Scientist: A phenylalanine sits in a helix just after two loop glycines, which have no side chains to get in a binder's way. That is the landmark of this site on YjcF, a putative bacterial N-acetyltransferase.

The target sequence is: MAVRIERDNFEDARYVRERVFVEEQGFENEFDETDAYPSTIHLTLYADGRLVGCARTFPDPDDPNVEGLTAPLAAVKDDAGARTCWVFGRLAVLPEARRGGFGTLLLAEAERVARERGAASMRLHAQCRAAGFYERAGYEQYGPVELDEHVEHVWMRKRL

The 64-residue minibinder starts as: MKVEEFNFKLSENFSAQITLEEYDDGEKLLIIVILDKKGDIVHFSTIDDPEKIEILEDLLKELQ

Computed backbone of the complex, before any changes:
């Protein structure tokens, strides 16, 4: 099959996130201000021309390994990719396309994009039921289990 | 789900990332990605046939 990943189609990413997180999983606060940051990359995956999945990755404004903080990354123009940690999330595959390796492919692409932009590490706030997937991809849990709405989550990280 | 990853440098211009996924019901999926020097995907395929996966798994483990 032919696969293609786009890096700037938020409309298609929104469709997948509506289907999976809102409709299937019942999240009420799925979309946030991070979706609109200029540095945010919305990944969408197409298999034989069909949209099958999405993910999101962006430079970490709150990187625990970087002193200084935490403004929206409206521009990285003078920073030339100086961020060393990126955040991954919103990994979703449409129900009809699951068990096709598309989640693995989206995660690998996000890591590749982050490395291209100078990232030394990646972290994510995984639903606990997905922690096994990320552990086998080389992520380690750190910090406590927390609720995000109705779903338990845990922070995980990986050096790229 | 269990995941094993196998990485190979095929040539100066191409590498392979091969992933074995095993689901909780015992079903397996072998995912084959070939990347060029820029990191672009130039091949993607999957194998879900248990007999083919068994043979390939043994070969992949020998090559590591």
């Amino acid at each position: 099959m032919a696969v293609r990943i786009e890096r700037d189609n938020f409309e298609d990413a929104r469709y997948v996130r509506e289907r999976v997180f809102v409709e299937e999983q019942g999240f009420e606060n799925e979309f946030d201000e991070t979706d609109a940051y200029p540095s945010t990359i919305h990944l969408t995956l197409y298999a034989d021309g069909r949209l099958v999945g999405c993910a999101r990755t962006f430079p970490d404004p709150d990187d625990p390994n970087v002193e200084g903080l935490t403004a929206p990354l409206a521009a990285v123009k003078d920073d030339a990719g100086a961020r060393t940690c990126w955040v991954f999330g919103r990994l979703a595959v449409l129900p009809e396309a699951r068990r096709g390796g598309f989640g693995t492919l989206l995660l690998a692409e996000a890591e590749r994009v982050a490395r291209e932009r100078g990232a030394a590490s990646m972290r994510l706030h995984a639903q606990c039921r997905a922690a096994g997937f990320y552990e086998r991809a080389g992520y380690e849990q750190y910090g406590p289990v927390e609720l995000d709405e109705h779903v338990e989550h845990v922070w995980m990280r990986k050096r790229l | 789900m269990k995941v094993e990853e196998f990485n190979f440098k095929l040539s100066e211009n191409f590498s392979a990332q091969i992933t074995l996924e095993e689901y909780d019901d015992g079903e397996k999926l072998l995912i084959i990605v070939i990347l060029d020097k820029k990191g672009d995907i130039v091949h993607f395929s999957t194998i879900d046939d248990p007999e083919k996966i068994e043979i390939l798994e043994d070969l992949l483990k020998e090559l590591q």

Colleague: All the structures and binding outcomes here come from computer prediction, with no laboratory measurement behind them. Each round mutates the parent, the best design so far. Residues numbered 99 or higher are the target's, and lower numbers are the binder's unless I say otherwise.

Scientist: The first round combines Glu21Trp and Tyr23Lys on the binder's second strand with Phe44Leu on its fourth. What happens?

Colleague: The starting design has no reliable placement, so the old residues have no known partners. The variant ranks worse. It cannot be placed either, which leaves no contacts to explain why.

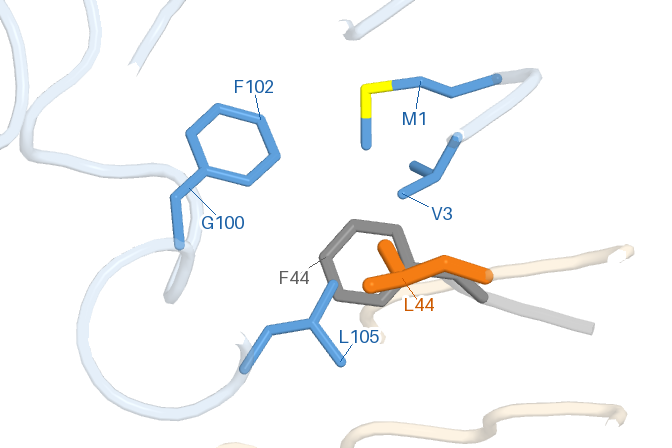
Phe44Leu near target Met1, Val3, Phe102 and Leu105, with the old side chain gray, the new one orange and target residues blue. Here and below, any dashes link polar atoms that lie close in one sampled model; some don't hold up in repeat predictions, and the text doesn't count them.

Scientist: What about Leu35Arg, on the third strand?

Colleague: Leu35 likewise has no defined contacts. The mutant is predicted to bind better and becomes the parent. It now docks convincingly, with Arg35 forming a salt bridge to Glu109. That charge pairing probably helps fix its position, despite the positive Arg112 nearby.

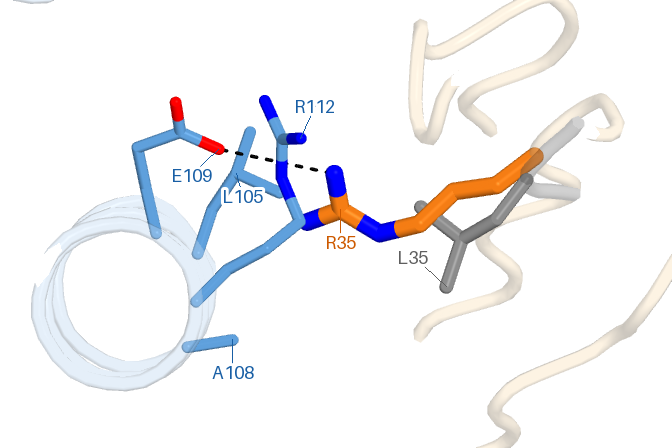
Leu35Arg with target Leu105, Ala108, Glu109 and Arg112.

Scientist: And Phe44Leu alone, on this parent?

Colleague: Phe44 nestles against the target's Met1, Val3, Phe102 and Leu105. Computed binding drops sharply, and the binder no longer settles in a dependable position. Leucine is hydrophobic too, so the likely problem is that it cannot cover this patch as a broad ring does.

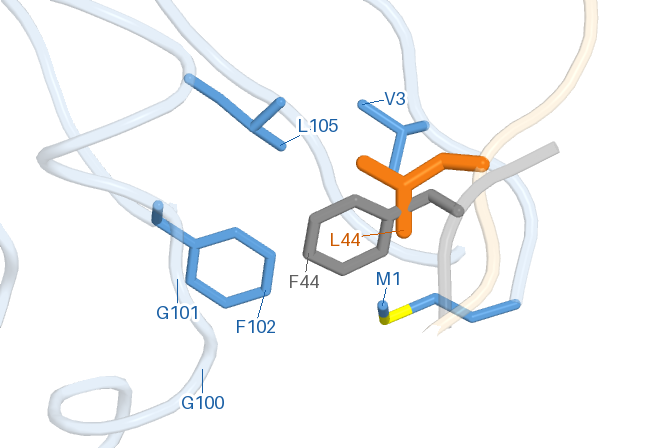
Phe44Leu beside target Met1, Val3, Phe102 and Leu105.

Scientist: What does Gly39Pro do in the loop after the third strand?

Colleague: Gly39 only brushes Arg112. With proline, predicted affinity decreases. Pro39 lies against Arg112, but the binder's Ile41 loses Leu105. Proline restricts the backbone and may pull the loop out of its preferred shape.

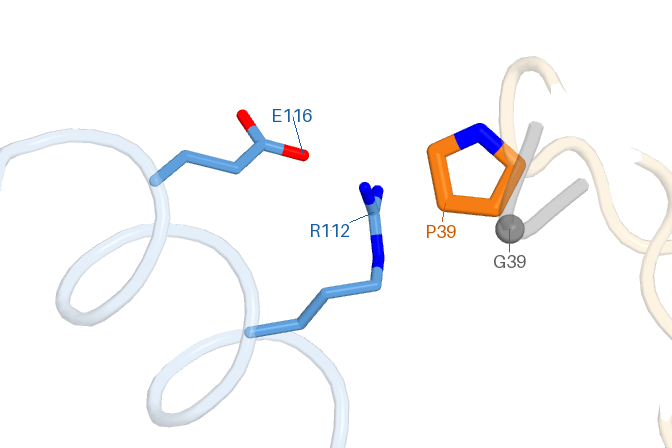
Gly39Pro with target Arg112 and Glu116.

Scientist: Next come Glu21Thr and Arg35Tyr together.

Colleague: Glu21 hydrogen-bonds to Thr104, and Arg35 pairs with Glu109. The ranking is about level, so the parent stays. Thr21 has no lasting contact and Tyr35 just grazes Thr104, but the binder shifts. Among other changes, Asp40 finds a salt bridge to Arg115, and Leu29 moves from Gly100 to Arg99. The new arrangement may offset the losses.

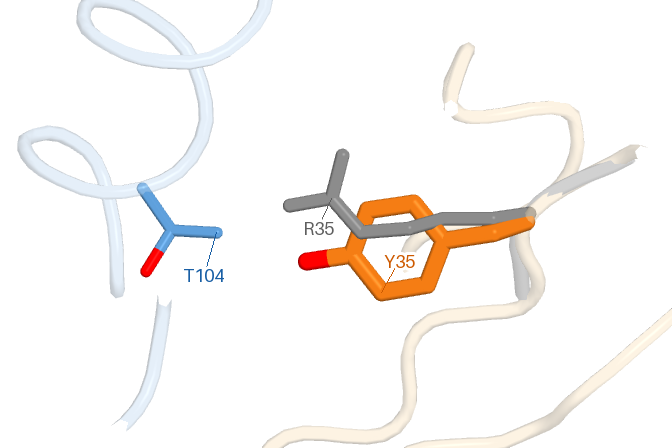
Arg35Tyr near target Thr104, with the old binder overlaid on the new pose.

Scientist: How about Gln17Met and Leu20Ile on the second strand, plus Ile31Met on the third?

Colleague: Gln17 skims Ala108, Leu20 makes no consistent contact, and Ile31 rests on Gly101. Predicted affinity increases greatly, and all three carry forward. Met17 packs against Ala108, Met31 spans Gly101, Thr104 and Leu105, and Ile41 gains the target's Ile5. Ile20 still has no regular partner. Flexible, nonpolar methionines plausibly mold to the helix surface, though no single mutation can take the credit.

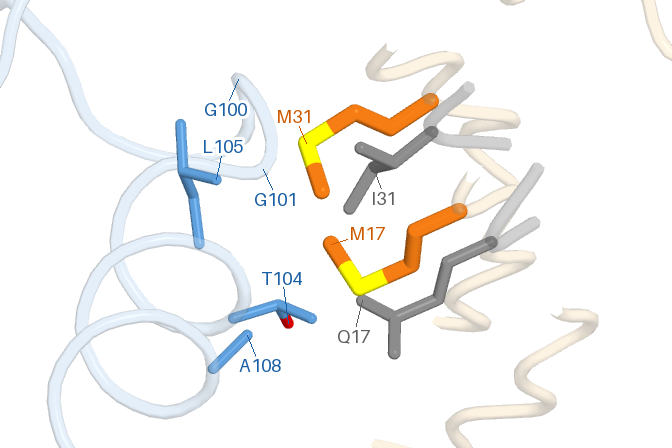
Ile31Met and Gln17Met with target Gly101, Thr104, Leu105 and Ala108.

Scientist: Suppose Leu29Glu, Arg35Lys and Phe44Leu go in together.

Colleague: Leu29, on the third strand, covers Gly100. Arg35 bridges to Glu109 and leans on Arg112, while Phe44 fills its hydrophobic patch. This design ranks far worse and has no trustworthy pose. Phe44Leu had that effect alone earlier, so it may be enough to explain this.

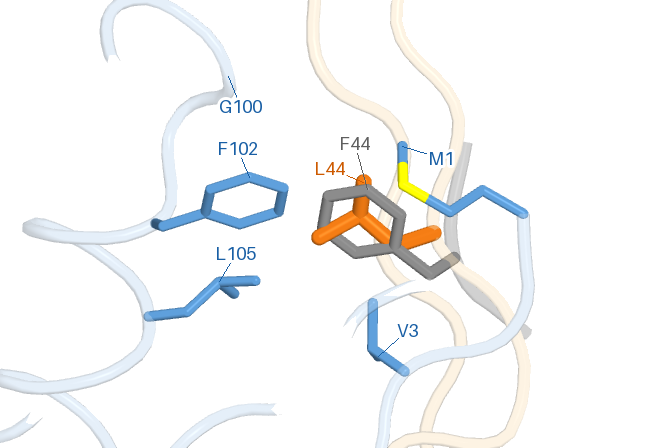
Phe44Leu among target Met1, Val3, Phe102 and Leu105.

Scientist: And Met17Arg with Arg35Lys and Asp49Ser?

Colleague: Met17 sits on Ala108, Arg35 holds Glu109, and the loop residue Asp49 has no stable contact. Computed binding goes down a long way. Arg17 and Ser49 find no steady partner, and Lys35 loses the salt bridge while staying near Arg112. Val33 and Ile41 also leave Leu105. Lysine's charge apparently does not make up for arginine's reach and shape, though the mutations are not separated.

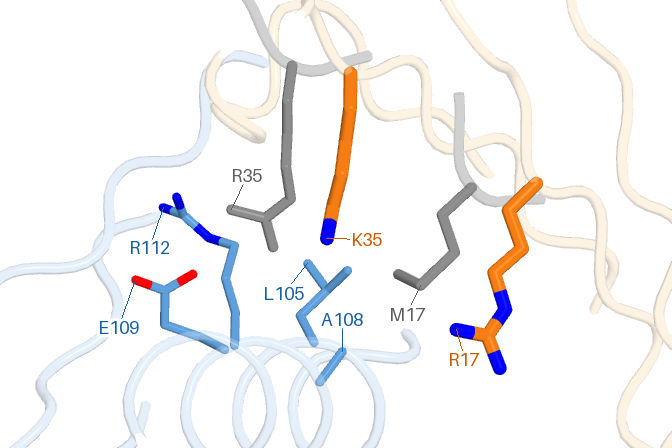
Arg35Lys and Met17Arg with target Ala108, Glu109 and Arg112.

Scientist: What about Val3Ile, on the binder's first strand, with Phe44Glu?

Colleague: The binder's Val3 lies against Arg136, and Phe44 occupies its usual patch. The pair is predicted to bind much worse. Ile3 adds Phe133 and a backbone hydrogen bond to Arg136. Glu44 keeps the target's Val3 and bonds backbone to backbone with its Met1, but loses Phe102 and Leu105. A carboxylate on this greasy surface is the likelier cause.

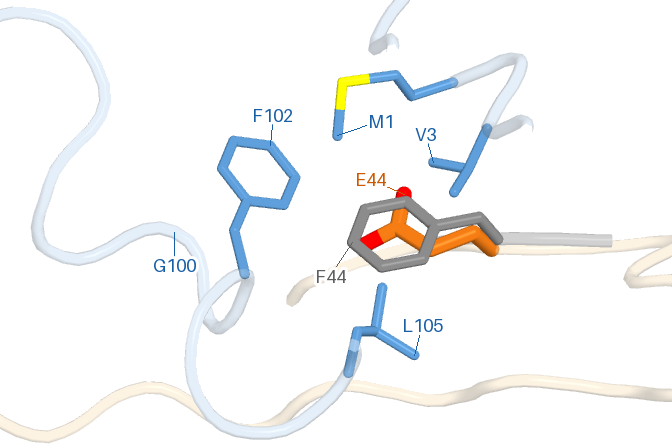
Phe44Glu with target Met1, Val3, Phe102 and Leu105.

Scientist: Now Met1Asp at the binder's tip and Val33Asn on its third strand?

Colleague: The binder's Met1 lightly touches Phe133 and Arg136, and Val33 presses on Leu105. Predicted affinity falls. Asp1 only grazes Arg136, Asn33 still meets Leu105, and Met31 loses Thr104. An amide against leucine may be costly, since it gives up water without gaining a hydrogen bond.

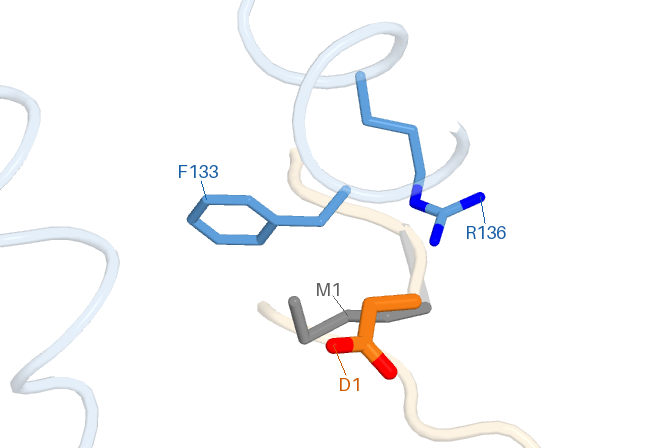
Met1Asp near target Phe133 and Arg136.

Scientist: How do Lys2Arg, Glu21Leu and Tyr23Gln fare?

Colleague: Lys2 lies along Arg136, Glu21 bonds to Thr104, and Tyr23 rests against Arg99. The combination ranks worse. Arg2 hardly reaches Arg136, Leu21 touches Thr104 without the hydrogen bond, and Gln23 stays on Arg99 and bonds to its backbone. Meanwhile Met17 loses Ala108 and Met31 loses Leu105, losses that may outweigh the new bond.

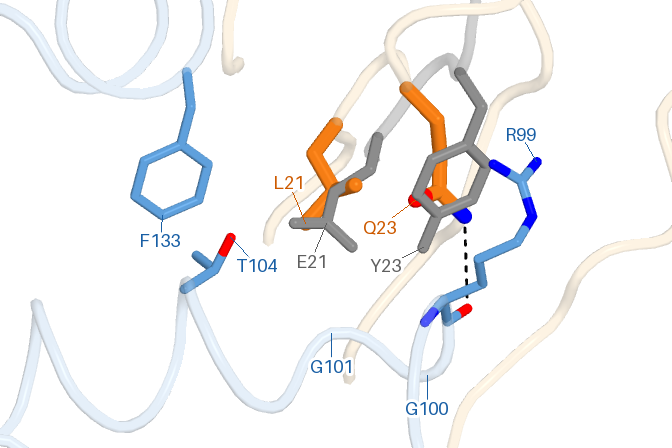
Tyr23Gln and Glu21Leu with target Arg99, Gly101 and Thr104.

Scientist: What does Met31Phe do on its own?

Colleague: Met31 stretches across Gly101, Thr104 and Leu105. With the ring, computed binding goes down. Phe31 keeps the first two but misses Leu105, and Ile41 parts from the target's Ile5. A rigid ring probably follows this surface less well than a flexible chain.

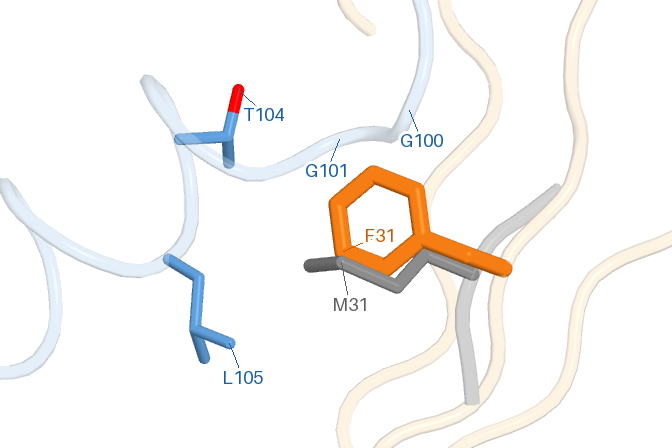
Met31Phe with target Gly101, Thr104 and Leu105.

Scientist: And Lys38Gln, in the loop?

Colleague: Lys38 has only a glancing contact with Arg112. Predicted affinity is essentially unchanged, and the parent stays. Gln38 touches Arg112 just as lightly, suggesting that the charge here matters little.

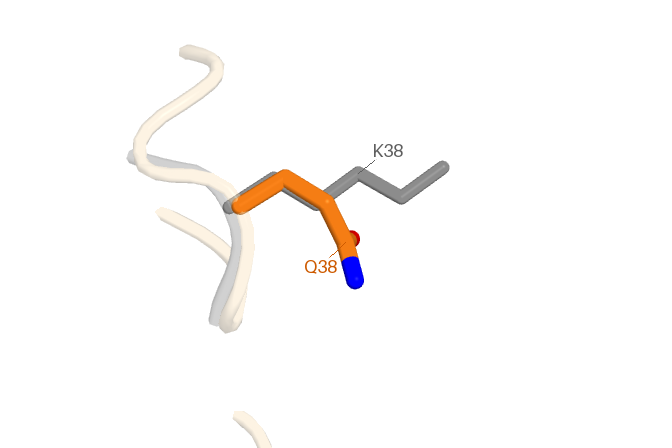
Lys38Gln, with no target residue close enough to draw.

Scientist: Take Lys2Trp, Arg35Lys and Phe44Glu together.

Colleague: The old residues engage Arg136, the Glu109 and Arg112 pair, and the patch around Phe102, respectively. The mutant is predicted to bind far worse, and its position becomes uncertain. Disturbing the salt bridge and the aromatic contact at once is a plausible cause, and Trp2's share is unknown.

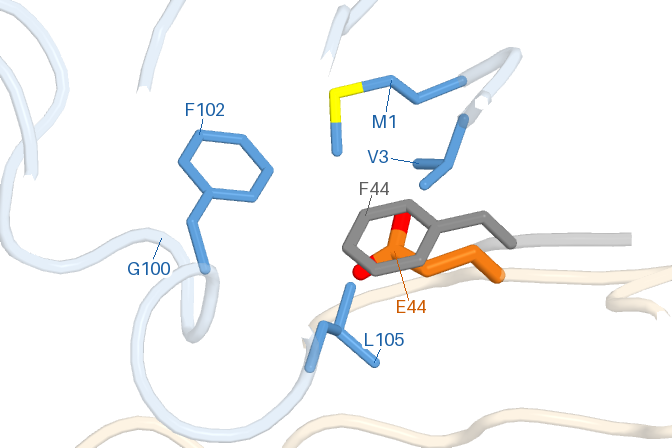
Phe44Glu near target Met1, Val3, Phe102 and Leu105.

Scientist: What about two loop mutations, Asp25Ser and Lys38Asn?

Colleague: Asp25 forms a salt bridge with Arg99, and Lys38 skims Arg112. The result ranks worse. Neither new residue keeps a steady contact. Since glutamine is tolerated at 38, I suspect the lost salt bridge, although asparagine is not tested alone.

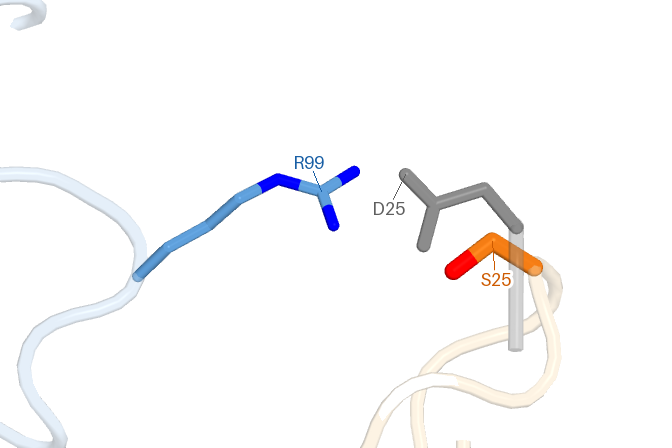
Asp25Ser with target Arg99.

Scientist: Then Glu5Ile, on the first strand, with Phe44Tyr?

Colleague: Glu5 has no persistent partner, while Phe44 contacts the target's Met1, Val3, Phe102 and Leu105. Computed binding goes up, making this the parent. The binder's Ile5 packs against Thr104 and Ala137. Tyr44 gives up Leu105 but keeps the other three and hydrogen-bonds to the Gly100 backbone. Met17 picks up Leu105, while Met31 lets go of Thr104. The added nonpolar contact, the hydroxyl bond or both could be responsible.

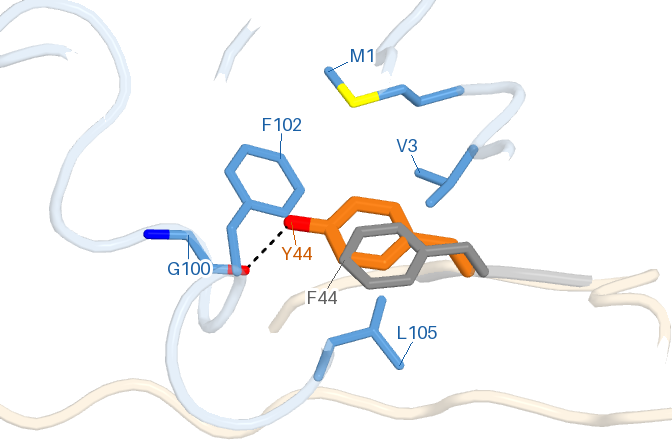
Phe44Tyr with target Met1, Val3, Gly100, Phe102 and Leu105.

Scientist: How does that parent take Lys2Tyr and Glu21Leu?

Colleague: Lys2 now just brushes Arg136, and Glu21 still bonds to Thr104. Predicted affinity decreases steeply, and no credible pose remains. Leucine cannot make that hydrogen bond, but the shifted design with Thr21 managed without it, so the contacts do not fully explain the drop.

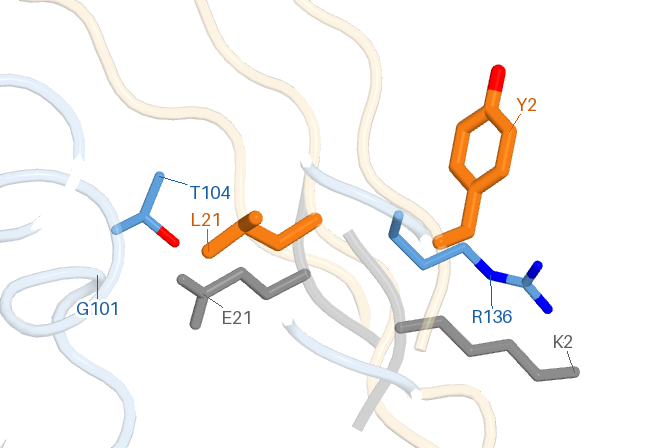
Glu21Leu and Lys2Tyr with target Gly101, Thr104 and Arg136.

Scientist: And Leu29Glu with Met31Leu?

Colleague: Leu29 covers Gly100, and Met31 touches Gly101 and Leu105. The pair ranks much worse. Glu29 and Tyr23 gain hydrogen bonds to the Gly100 backbone, but Leu31 reaches only the two glycines. Thr19 loses Thr104, and Ile41 loses Leu105 and the target's Ile5. Polar bonds at the loop seem a poor exchange for that packing.

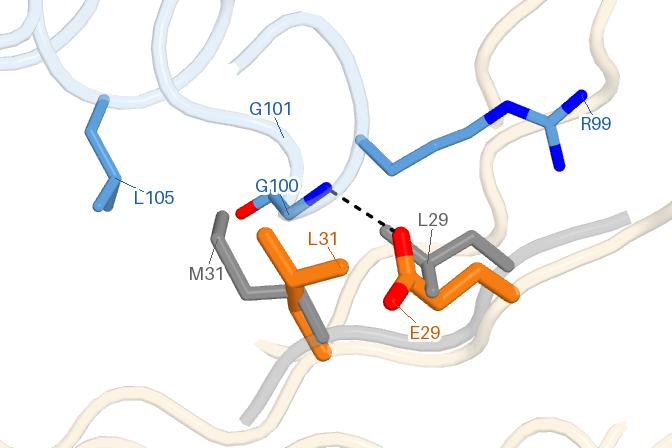
Met31Leu and Leu29Glu with target Gly100, Gly101 and Leu105.

Scientist: What about Thr19Ile, on the second strand?

Colleague: Thr19 sits against Thr104. The mutant is predicted to bind far worse. Ile19 touches both Thr104 and Leu105, and Tyr44 regains Leu105, yet Met17 and Ile41 lose it, and Ile41 also leaves the target's Ile5. The bulkier side chain may wedge its neighbors away.

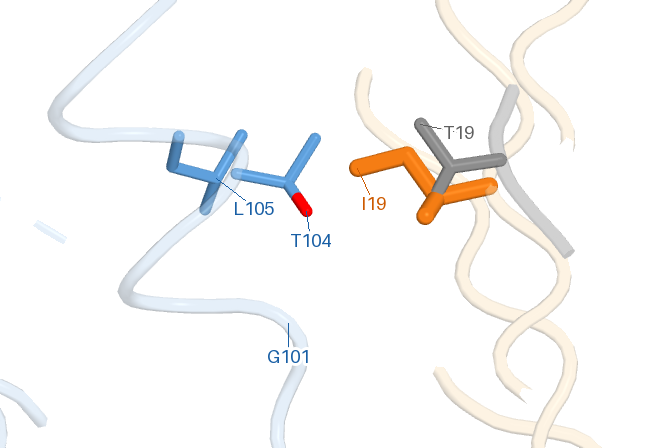
Thr19Ile with target Gly101, Thr104 and Leu105.

Scientist: So which design comes out best overall?

Colleague: The one carrying Glu5Ile, Gln17Met, Leu20Ile, Ile31Met, Leu35Arg and Phe44Tyr. It ranks far better than the start, with a confidently predicted interface.

Its sequence is: MKVEIFNFKLSENFSAMITIEEYDDGEKLLMIVIRDKKGDIVHYSTIDDPEKIEILEDLLKELQ

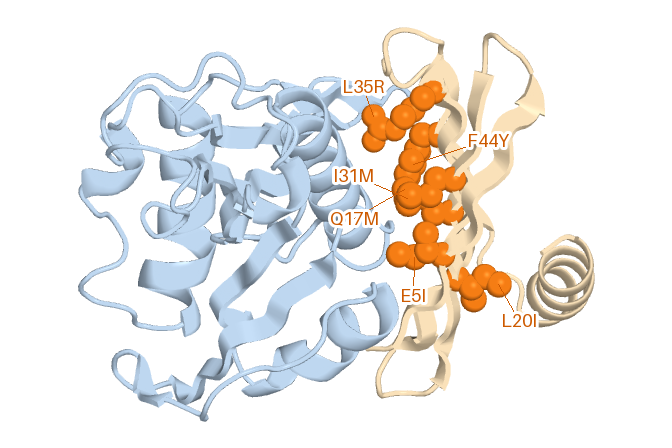
The whole final complex, with the target pale blue, the binder pale orange and side chains that differ from the start as orange spheres.

Scientist: What does this target want from a binder?

Colleague: The predictions favor a sheet laid over the helix that carries Thr104 and Leu105. They favor an aromatic ring at 44, against Phe102 and the target's Met1 and Val3, with tyrosine also reaching the Gly100 backbone. Around Leu105 they favor nonpolar side chains: methionines at 17 and 31, Val33 and Ile41. Leu29 covers Gly100, and the binder's Met1, Val3 and Ile5 extend the nonpolar contact toward Phe133, Arg136 and Ala137.

Polar partners complete the modelled interface: Arg35 for Glu109, Asp25 and Glu27 for Arg99, and Glu21 for Thr104, with a compact threonine at 19.

The predictions disfavor leucine at 44, phenylalanine at 31, isoleucine at 19 and proline at 39. Seen only in combinations, glutamate at 29 or 44, lysine at 35 and leucine at 21 also look unfavorable. Above all, they favor preserving the packing of neighboring residues, because a new contact often comes at its expense.